Designing a minibinder for a deazaflavin-dependent oxidoreductase

A site that mixes oily side chains, charged groups and exposed backbone poses a chemical problem: a binder must cover the nonpolar surface without burying polar groups that have no partner. Here the site belongs to a deazaflavin-dependent oxidoreductase of the nitroreductase family, from Actinomycetes, and the binder is a helical protein of 63 residues. All structures and outcomes described are computed, and none is measured.

Target sequence: MPRHLYAHGLGSMLGARFLQLTHTGRRSGRHYDTVLEVVHRDPEAGEYVVVSGFGREADWYRNVHAAGPVAVTVGRRCFPAQARDLELDEAVMVIGAYERRNRLLAPVVHRVLSALVGWTYRGTPAQRWRLARELPLVGLRPR

Starting binder: MSEFERAVEKIFEAVRKGDPEEFEEAFDEFLEYLRRQKRRPGGDDGDVALAVIFELLRRAARQ

Here is the predicted structure of the unmutated complex.
Amino acid sequence: MPRHLYAHGLGSMLGARFLQLTHTGRRSGRHYDTVLEVVHRDPEAGEYVVVSGFGREADWYRNVHAAGPVAVTVGRRCFPAQARDLELDEAVMVIGAYERRNRLLAPVVHRVLSALVGWTYRGTPAQRWRLARELPLVGLRPR
Amino acid sequence: MSEFERAVEKIFEAVRKGDPEEFEEAFDEFLEYLRRQKRRPGGDDGDVALAVIFELLRRAARQ
């Protein structure tokens, strides 16, 4: 694939597609920062959707469920945040759309997802439902 | 430089060279790293996998 296509096509779709989540350690009470990829935006709600790649046992996921997030930083904006888990049907649609937007990277994405869930993910509809059950999607929006 | 960062750098270098054998080797090392991290729940490992996808994309886009 030509490099200028990466610079023009992938950059516009994939660049700056991360946020920093500030959350409170459930035992320590300290603030921690975790960088997460944004897999979906809802501009009307101001909502950014992220995936918990190591599932419900991830520290940031457990911290967010225990005390809520403190803040989200996206680019130069930082705002106090609230979190919600997406319902399963909503999560499946978000994952499907993310894969369609990033189809040039499917071999890499699928191999990473397979490693995270421990089974071979090839992006079929049935597999996407199973993936969404194992890796929760979290919506982050202004408080 | 962490083990994670070294693995990502190896992947990036293989992509820059256009060397598919080097890429497969580096990526297999990275996937094995992820599998080890999955066996240790309670860390910040959930964001590591998504950050790796972003890191690969960011480095490829800088080409």
């Amino acid at each position: 694939m030509p490099r200028h296509l990466y610079a023009h096509g992938l950059g516009s779709m994939l660049g700056a597609r991360f946020l920093q989540l500030t959350h409170t350690g459930r035992r320590s009470g300290r603030h921690y920062d975790t960088v997460l990829e944004v897999v979906h935006r809802d501009p009307e709600a101001g909502e950014y959707v992220v995936v918990s790649g190591f599932g419900r046992e991830a520290d940031w996921y457990r911290n967010v469920h225990a005390a809520g997030p403190v803040a989200v930083t996206v680019g130069r904006r930082c705002f106090p945040a609230q979190a919600r888990d997406l319902e399963l049907d909503e999560a499946v649609m978000v994952i499907g759309a993310y894969e369609r937007r990033n189809r040039l990277l499917a071999p890499v994405v699928h191999r990473v997802l397979s490693a995270l869930v421990g089974w071979t993910y090839r992006g079929t509809p049935a597999q996407r439902w199973r993936l969404a059950r194992e890796l929760p999607l979290v919506g982050l929006r202004p408080r | 430089m962490s083990e994670f960062e070294r693995a990502v750098e190896k992947i990036f270098e293989a992509v820059r060279k256009g060397d598919p054998e080097e890429f497969e080797e580096a990526f297999d090392e990275f996937l094995e790293y992820l599998r080890r991290q999955k066996r240790r729940p309670g860390g910040d490992d959930g964001d590591v996998a998504l950050a790796v996808i972003f890191e690969l994309l960011r480095r490829a886009a800088r080409q």

Each variant makes one or more swaps in the incumbent, the best binder design so far, and is compared with it.

1. Swapping K to A at position 38 gives a much poorer predicted binder. The lysine, in the second helix, lies against target F54 and L116 and hydrogen bonds to the backbone of L116. Alanine has neither the reach nor the amine to do this, which may be why the variant cannot be placed reliably on the target.

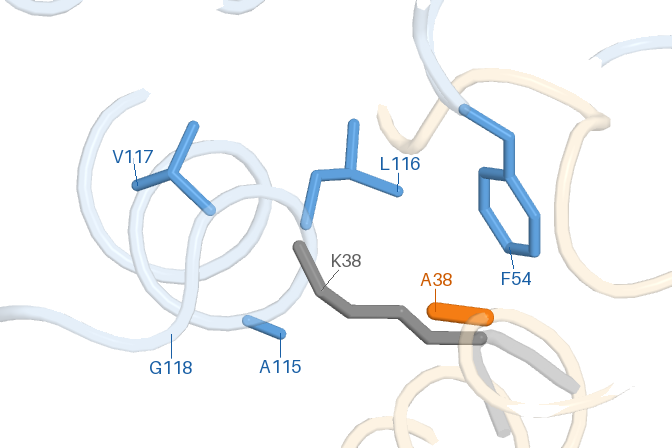
K to A at position 38, overlaid on the earlier pose near target F54 and L116, with the old side chain gray, the new one orange and target residues blue. These views use one predicted model apiece and draw its polar contacts as dashes; the text counts only contacts that most of the models share.

2. With D to W at position 28, the variant is a far poorer predicted binder. The aspartate forms a salt bridge with target R111. Tryptophan removes the charge and adds bulk, and either change could explain why no convincing complex emerges.

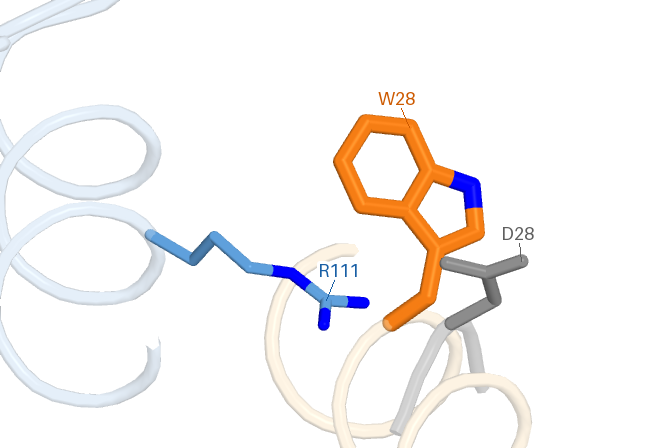
D to W at position 28, overlaid on the earlier pose beside target R111.

3. The swap of A to Q at position 60 makes a much poorer predicted binder. The alanine, in the third helix, has no lasting contact with the target, yet the variant's placement becomes uncertain. The contacts do not explain this.

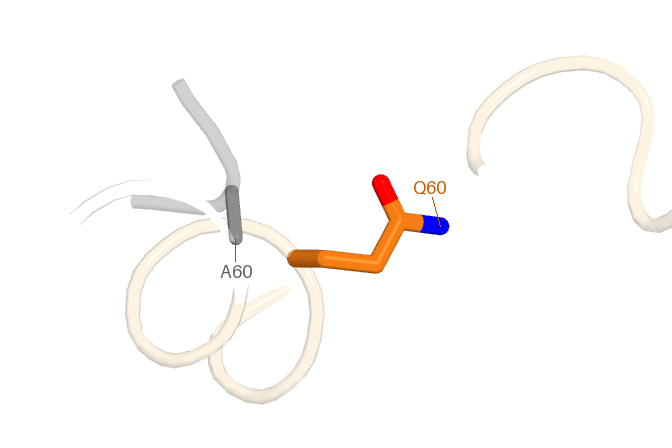
A to Q at position 60, with no target residue near enough to draw.

4. Changing L to K at position 50 yields a far poorer predicted binder. The leucine only grazes target E37, and although lysine might seem a good partner for that acid, the variant has no dependable pose. A charge may be hard to accommodate on this part of the helix.

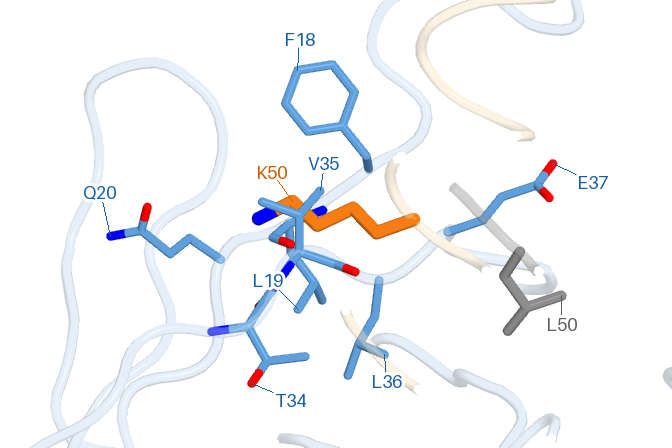
L to K at position 50, overlaid on the earlier pose near target F18, L36 and E37.

5. The variant with D to Y at position 45 is a much poorer predicted binder. No clear binding arrangement survives, but the aspartate has no steady partner on the target, so the contacts leave the cause open.

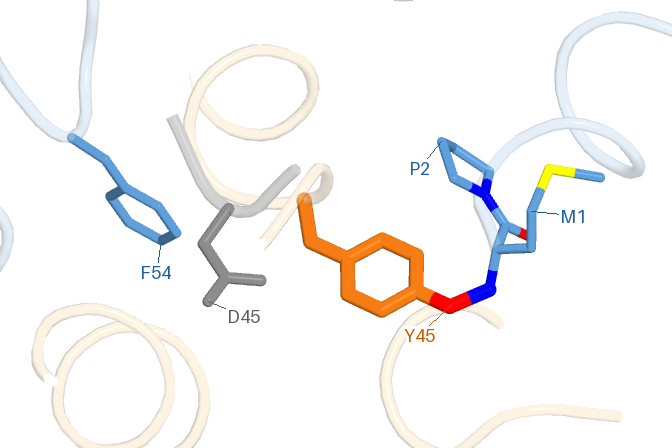
D to Y at position 45, with target M1, P2 and F54.

6. Swapping A to G at position 51 gives a better predicted binder, which becomes the incumbent. Alanine makes no stable target contact, whereas the glycine backbone hydrogen bonds to target E37. The binder also shifts: its D47 gains a backbone-to-backbone hydrogen bond with target E37 and meets target W60, and its L50 reaches target V109. Removing the methyl group probably lets the helix sit closer.

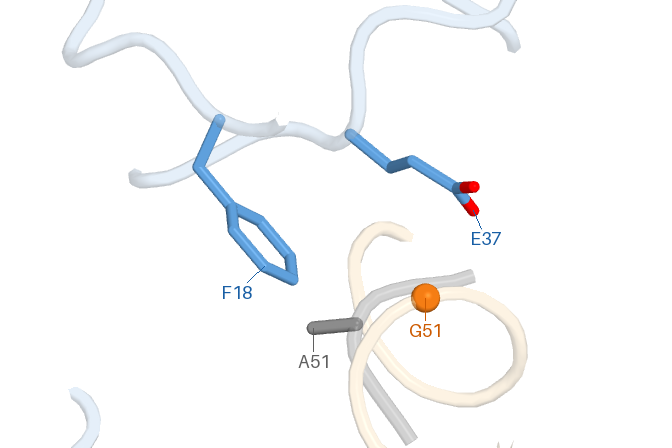
A to G at position 51 near target F18 and E37, with the old binder overlaid on the new pose.

7. With D to N at position 47, the design is a better predicted binder, and the swap is kept. Both residues touch target L36 and hydrogen bond to target W60 and the backbones of target E37 and G53, though asparagine no longer packs against W60. A neutral amide plausibly makes these bonds at a lower cost of shedding water than a carboxylate does.

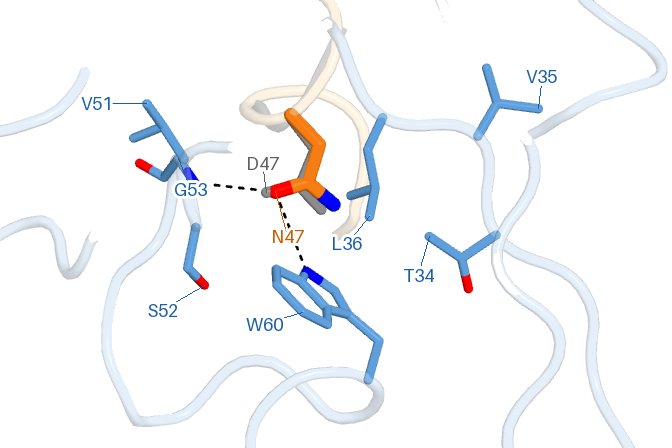
D to N at position 47, with target L36, G53 and W60.

8. Together, M to H at position 1, L to R at position 31, Q to F at position 37 and F to E at position 54 make a far poorer predicted binder, with no trustworthy pose. In the incumbent, binder M1 has no steady contact, L31 rests on target R111, V112 and A115, and Q37 on target F54. The binder's own F54 meets target R17, Y98, N102, L105 and V109. Putting charges at two nonpolar contact positions is a likely cause, but no swap can be singled out.

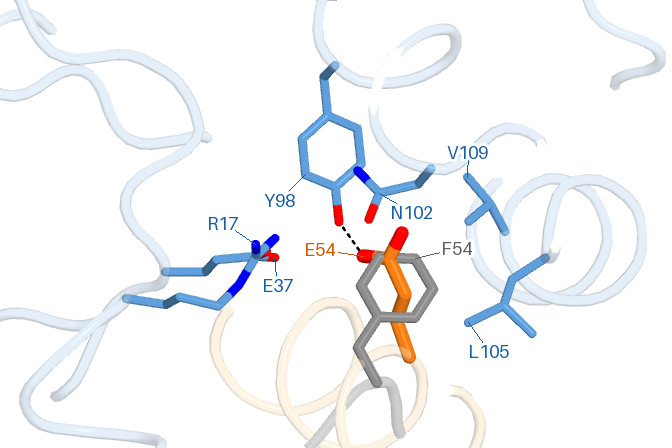
F to E at position 54, with target R17, Y98, L105 and V109.

9. Changing G to F at position 43 produces a much poorer predicted binder. This loop glycine brushes target F54, while phenylalanine finds no lasting contact. The loop may lack room for a large ring, or may need a shape that the ring disfavors.

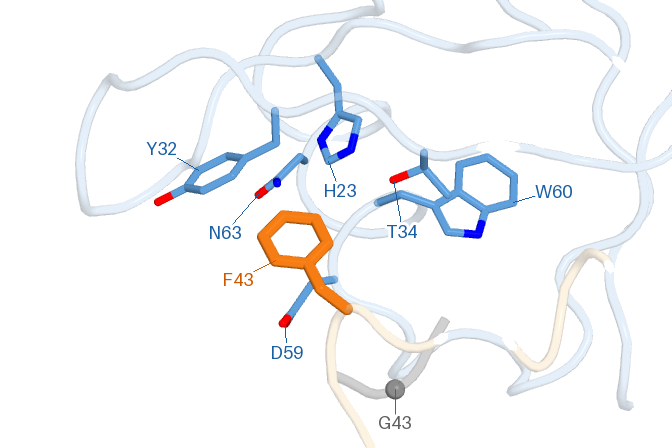
G to F at position 43 near target T34, D59 and W60, with the old binder overlaid on the new pose.

10. The variant with F to I at position 54 is a much better predicted binder and takes over as incumbent. Isoleucine keeps the contacts with target Y98, N102, L105 and V109 and drops the one with target R17, while binder L57 gains target V108. The smaller, branched side chain seems to fit this largely nonpolar patch more snugly.

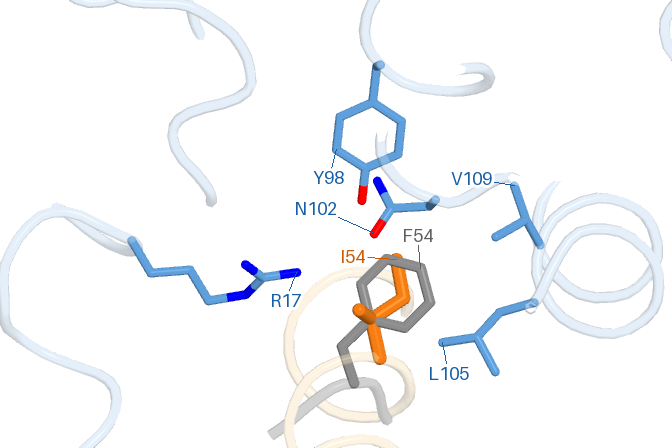
F to I at position 54, with target Y98, N102, L105 and V109.

11. Swapping G to I at position 51 gives a far poorer predicted binder. The backbone hydrogen bond to target E37 dwindles to a glancing contact, and the binder moves. Its N47 loses the backbone bond to target E37, its V48 leaves target F18, and its K38 leaves target V117. Since glycine also outperforms alanine, a side chain here appears to obstruct close approach.

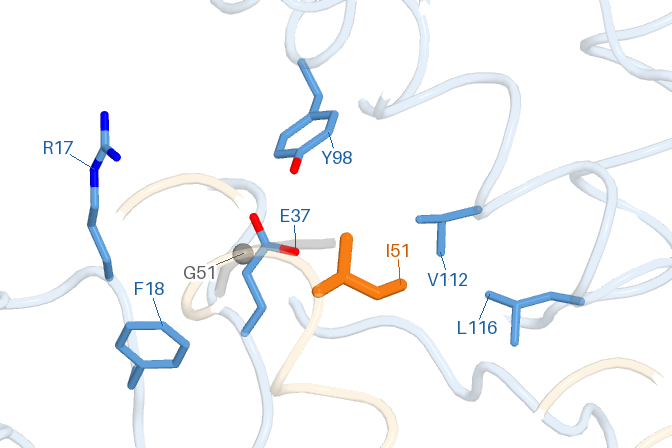
G to I at position 51, with target F18, E37 and Y98.

12. With V to I at position 48, the variant is about as good a predicted binder as the incumbent, which stays. Both side chains lie against target F18, V35 and L36. Contact with target L5 is lost, while binder M1 and E9 gain target H4 and binder F12 gains target H8, to no net advantage.

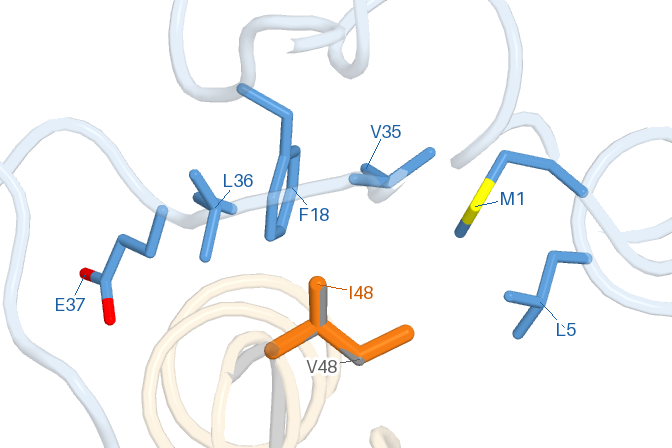
V to I at position 48, with target L5, F18, V35 and L36.

13. The swap of Q to E at position 37 leaves predicted binding essentially unchanged and is not adopted. Both residues lean on target F54, suggesting that this contact depends more on their similar shape than on charge.

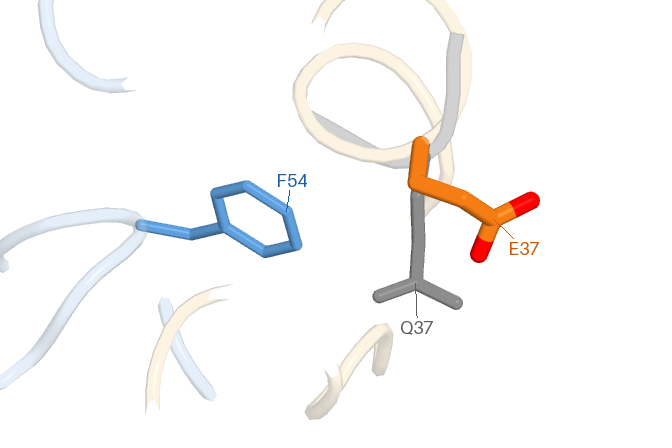
Q to E at position 37, beside target F54.

14. Changing L to A at position 50 makes a poorer predicted binder. In the incumbent's pose, leucine nestles among target Y98, V109, V112 and L113, of which alanine reaches only V112. New contacts from binder D44 to target T34 and binder I53 to target V108 do not compensate. Taken with the lysine result, this suggests a need for nonpolar bulk.

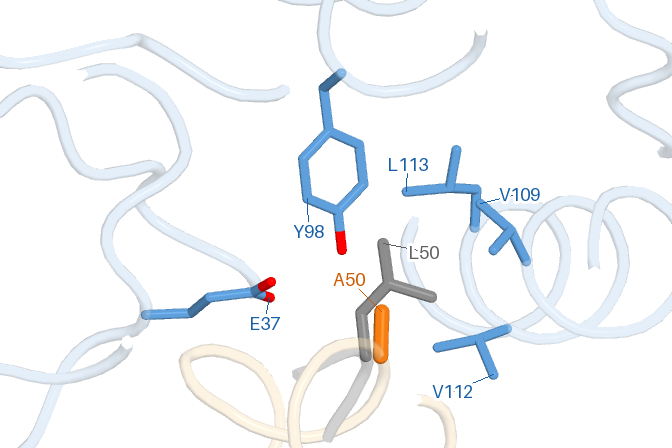
L to A at position 50, with target Y98, V109, V112 and L113.

15. Combining Q to E at position 37, G to S at position 43, V to I at position 48 and L to T at position 56 gives a better predicted binder, and all four are carried forward. Binder E37 stays on target F54, which S43 now presses against too. Binder I48 keeps target F18, V35 and L36 but not L5, and position 56 has no steady contact before or after. Binder P41 gains a backbone-to-backbone hydrogen bond with target D59, and binder D44 touches and hydrogen bonds to target T34. The swaps at 37 and 48 are neutral alone, so a better seated loop is a plausible explanation, though no single swap can be credited.

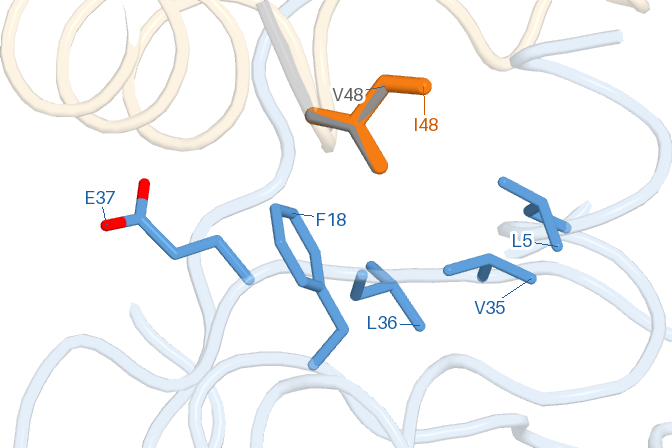
V to I at position 48 in the combined variant, with target F18, V35 and L36.

16. The variant with K to I at position 38 is a poorer predicted binder. Isoleucine still touches target F54 but cannot hydrogen bond to the backbone of target L116. Alanine also lacks this ability, so both swaps point to a role for the lysine's amine.

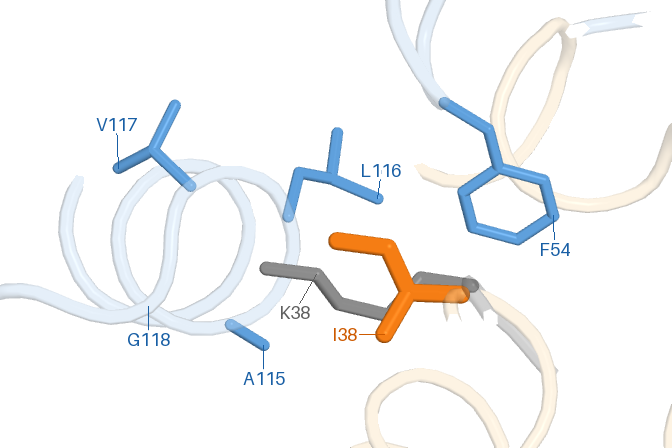
K to I at position 38, with target F54 and L116.

17. Made together, F to D at position 30, R to V at position 35, P to A at position 41 and R to G at position 58 yield a much poorer predicted binder that cannot be placed with confidence. In the incumbent, binder F30 skims target V112, R35 rests on target A115, and the P41 backbone bonds to target D59. Binder R58 hydrogen bonds to target N102, despite the like charge of target R17 nearby. Lost contacts or destabilized helices could be responsible, but the effects cannot be separated.

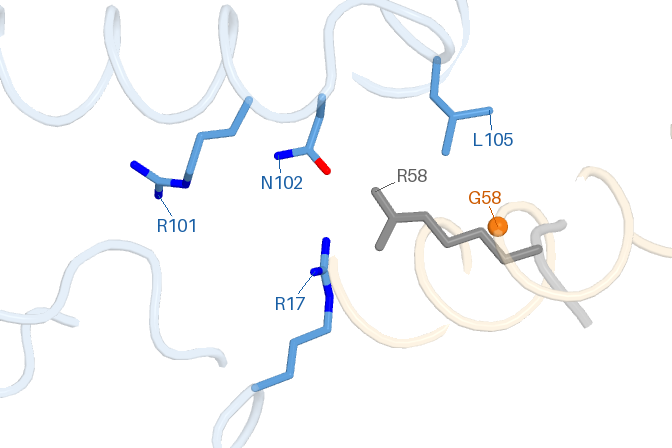
R to G at position 58, with target R17 and N102.

The best design is variant 15, a much better predicted binder than the start. It differs from the starting binder in carrying E37, S43, N47, I48, G51, I54 and T56.

Final binder: MSEFERAVEKIFEAVRKGDPEEFEEAFDEFLEYLRREKRRPGSDDGNIALGVIIETLRRAARQ

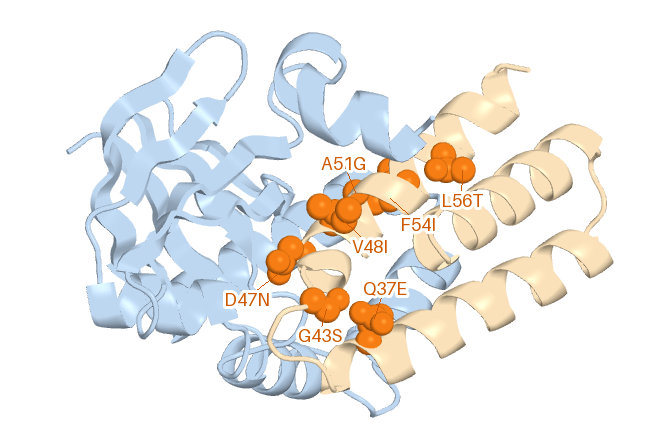
The final complex, with the target pale blue, the binder pale orange and the side chains that differ from the start as orange spheres.

For this target, the predictions favor a third helix that sits close, with glycine at binder position 51 offering its backbone to target E37 and a neutral asparagine at 47 bonding to target E37, G53 and W60. Around these they favor aliphatic side chains: leucine at 50 and isoleucine at 54 against the patch around target Y98 and V109, and valine or isoleucine at 48 against target F18, V35 and L36.

On the second helix, the modelled interface uses binder E24 and D28 for salt bridges with target R111, nonpolar F27 and L31 to cover target V112, and K38 to reach the backbone of target L116. Binder position 37 accepts glutamine or glutamate, and 43 suits a small residue. The predictions disfavor larger residues than glycine at 51, an aromatic ring at 28 or 43, a charged or shortened side chain at 50, and loss of the lysine at 38. They also disfavor tyrosine at 45 and glutamine at 60, so a position without steady target contact is not necessarily free to change.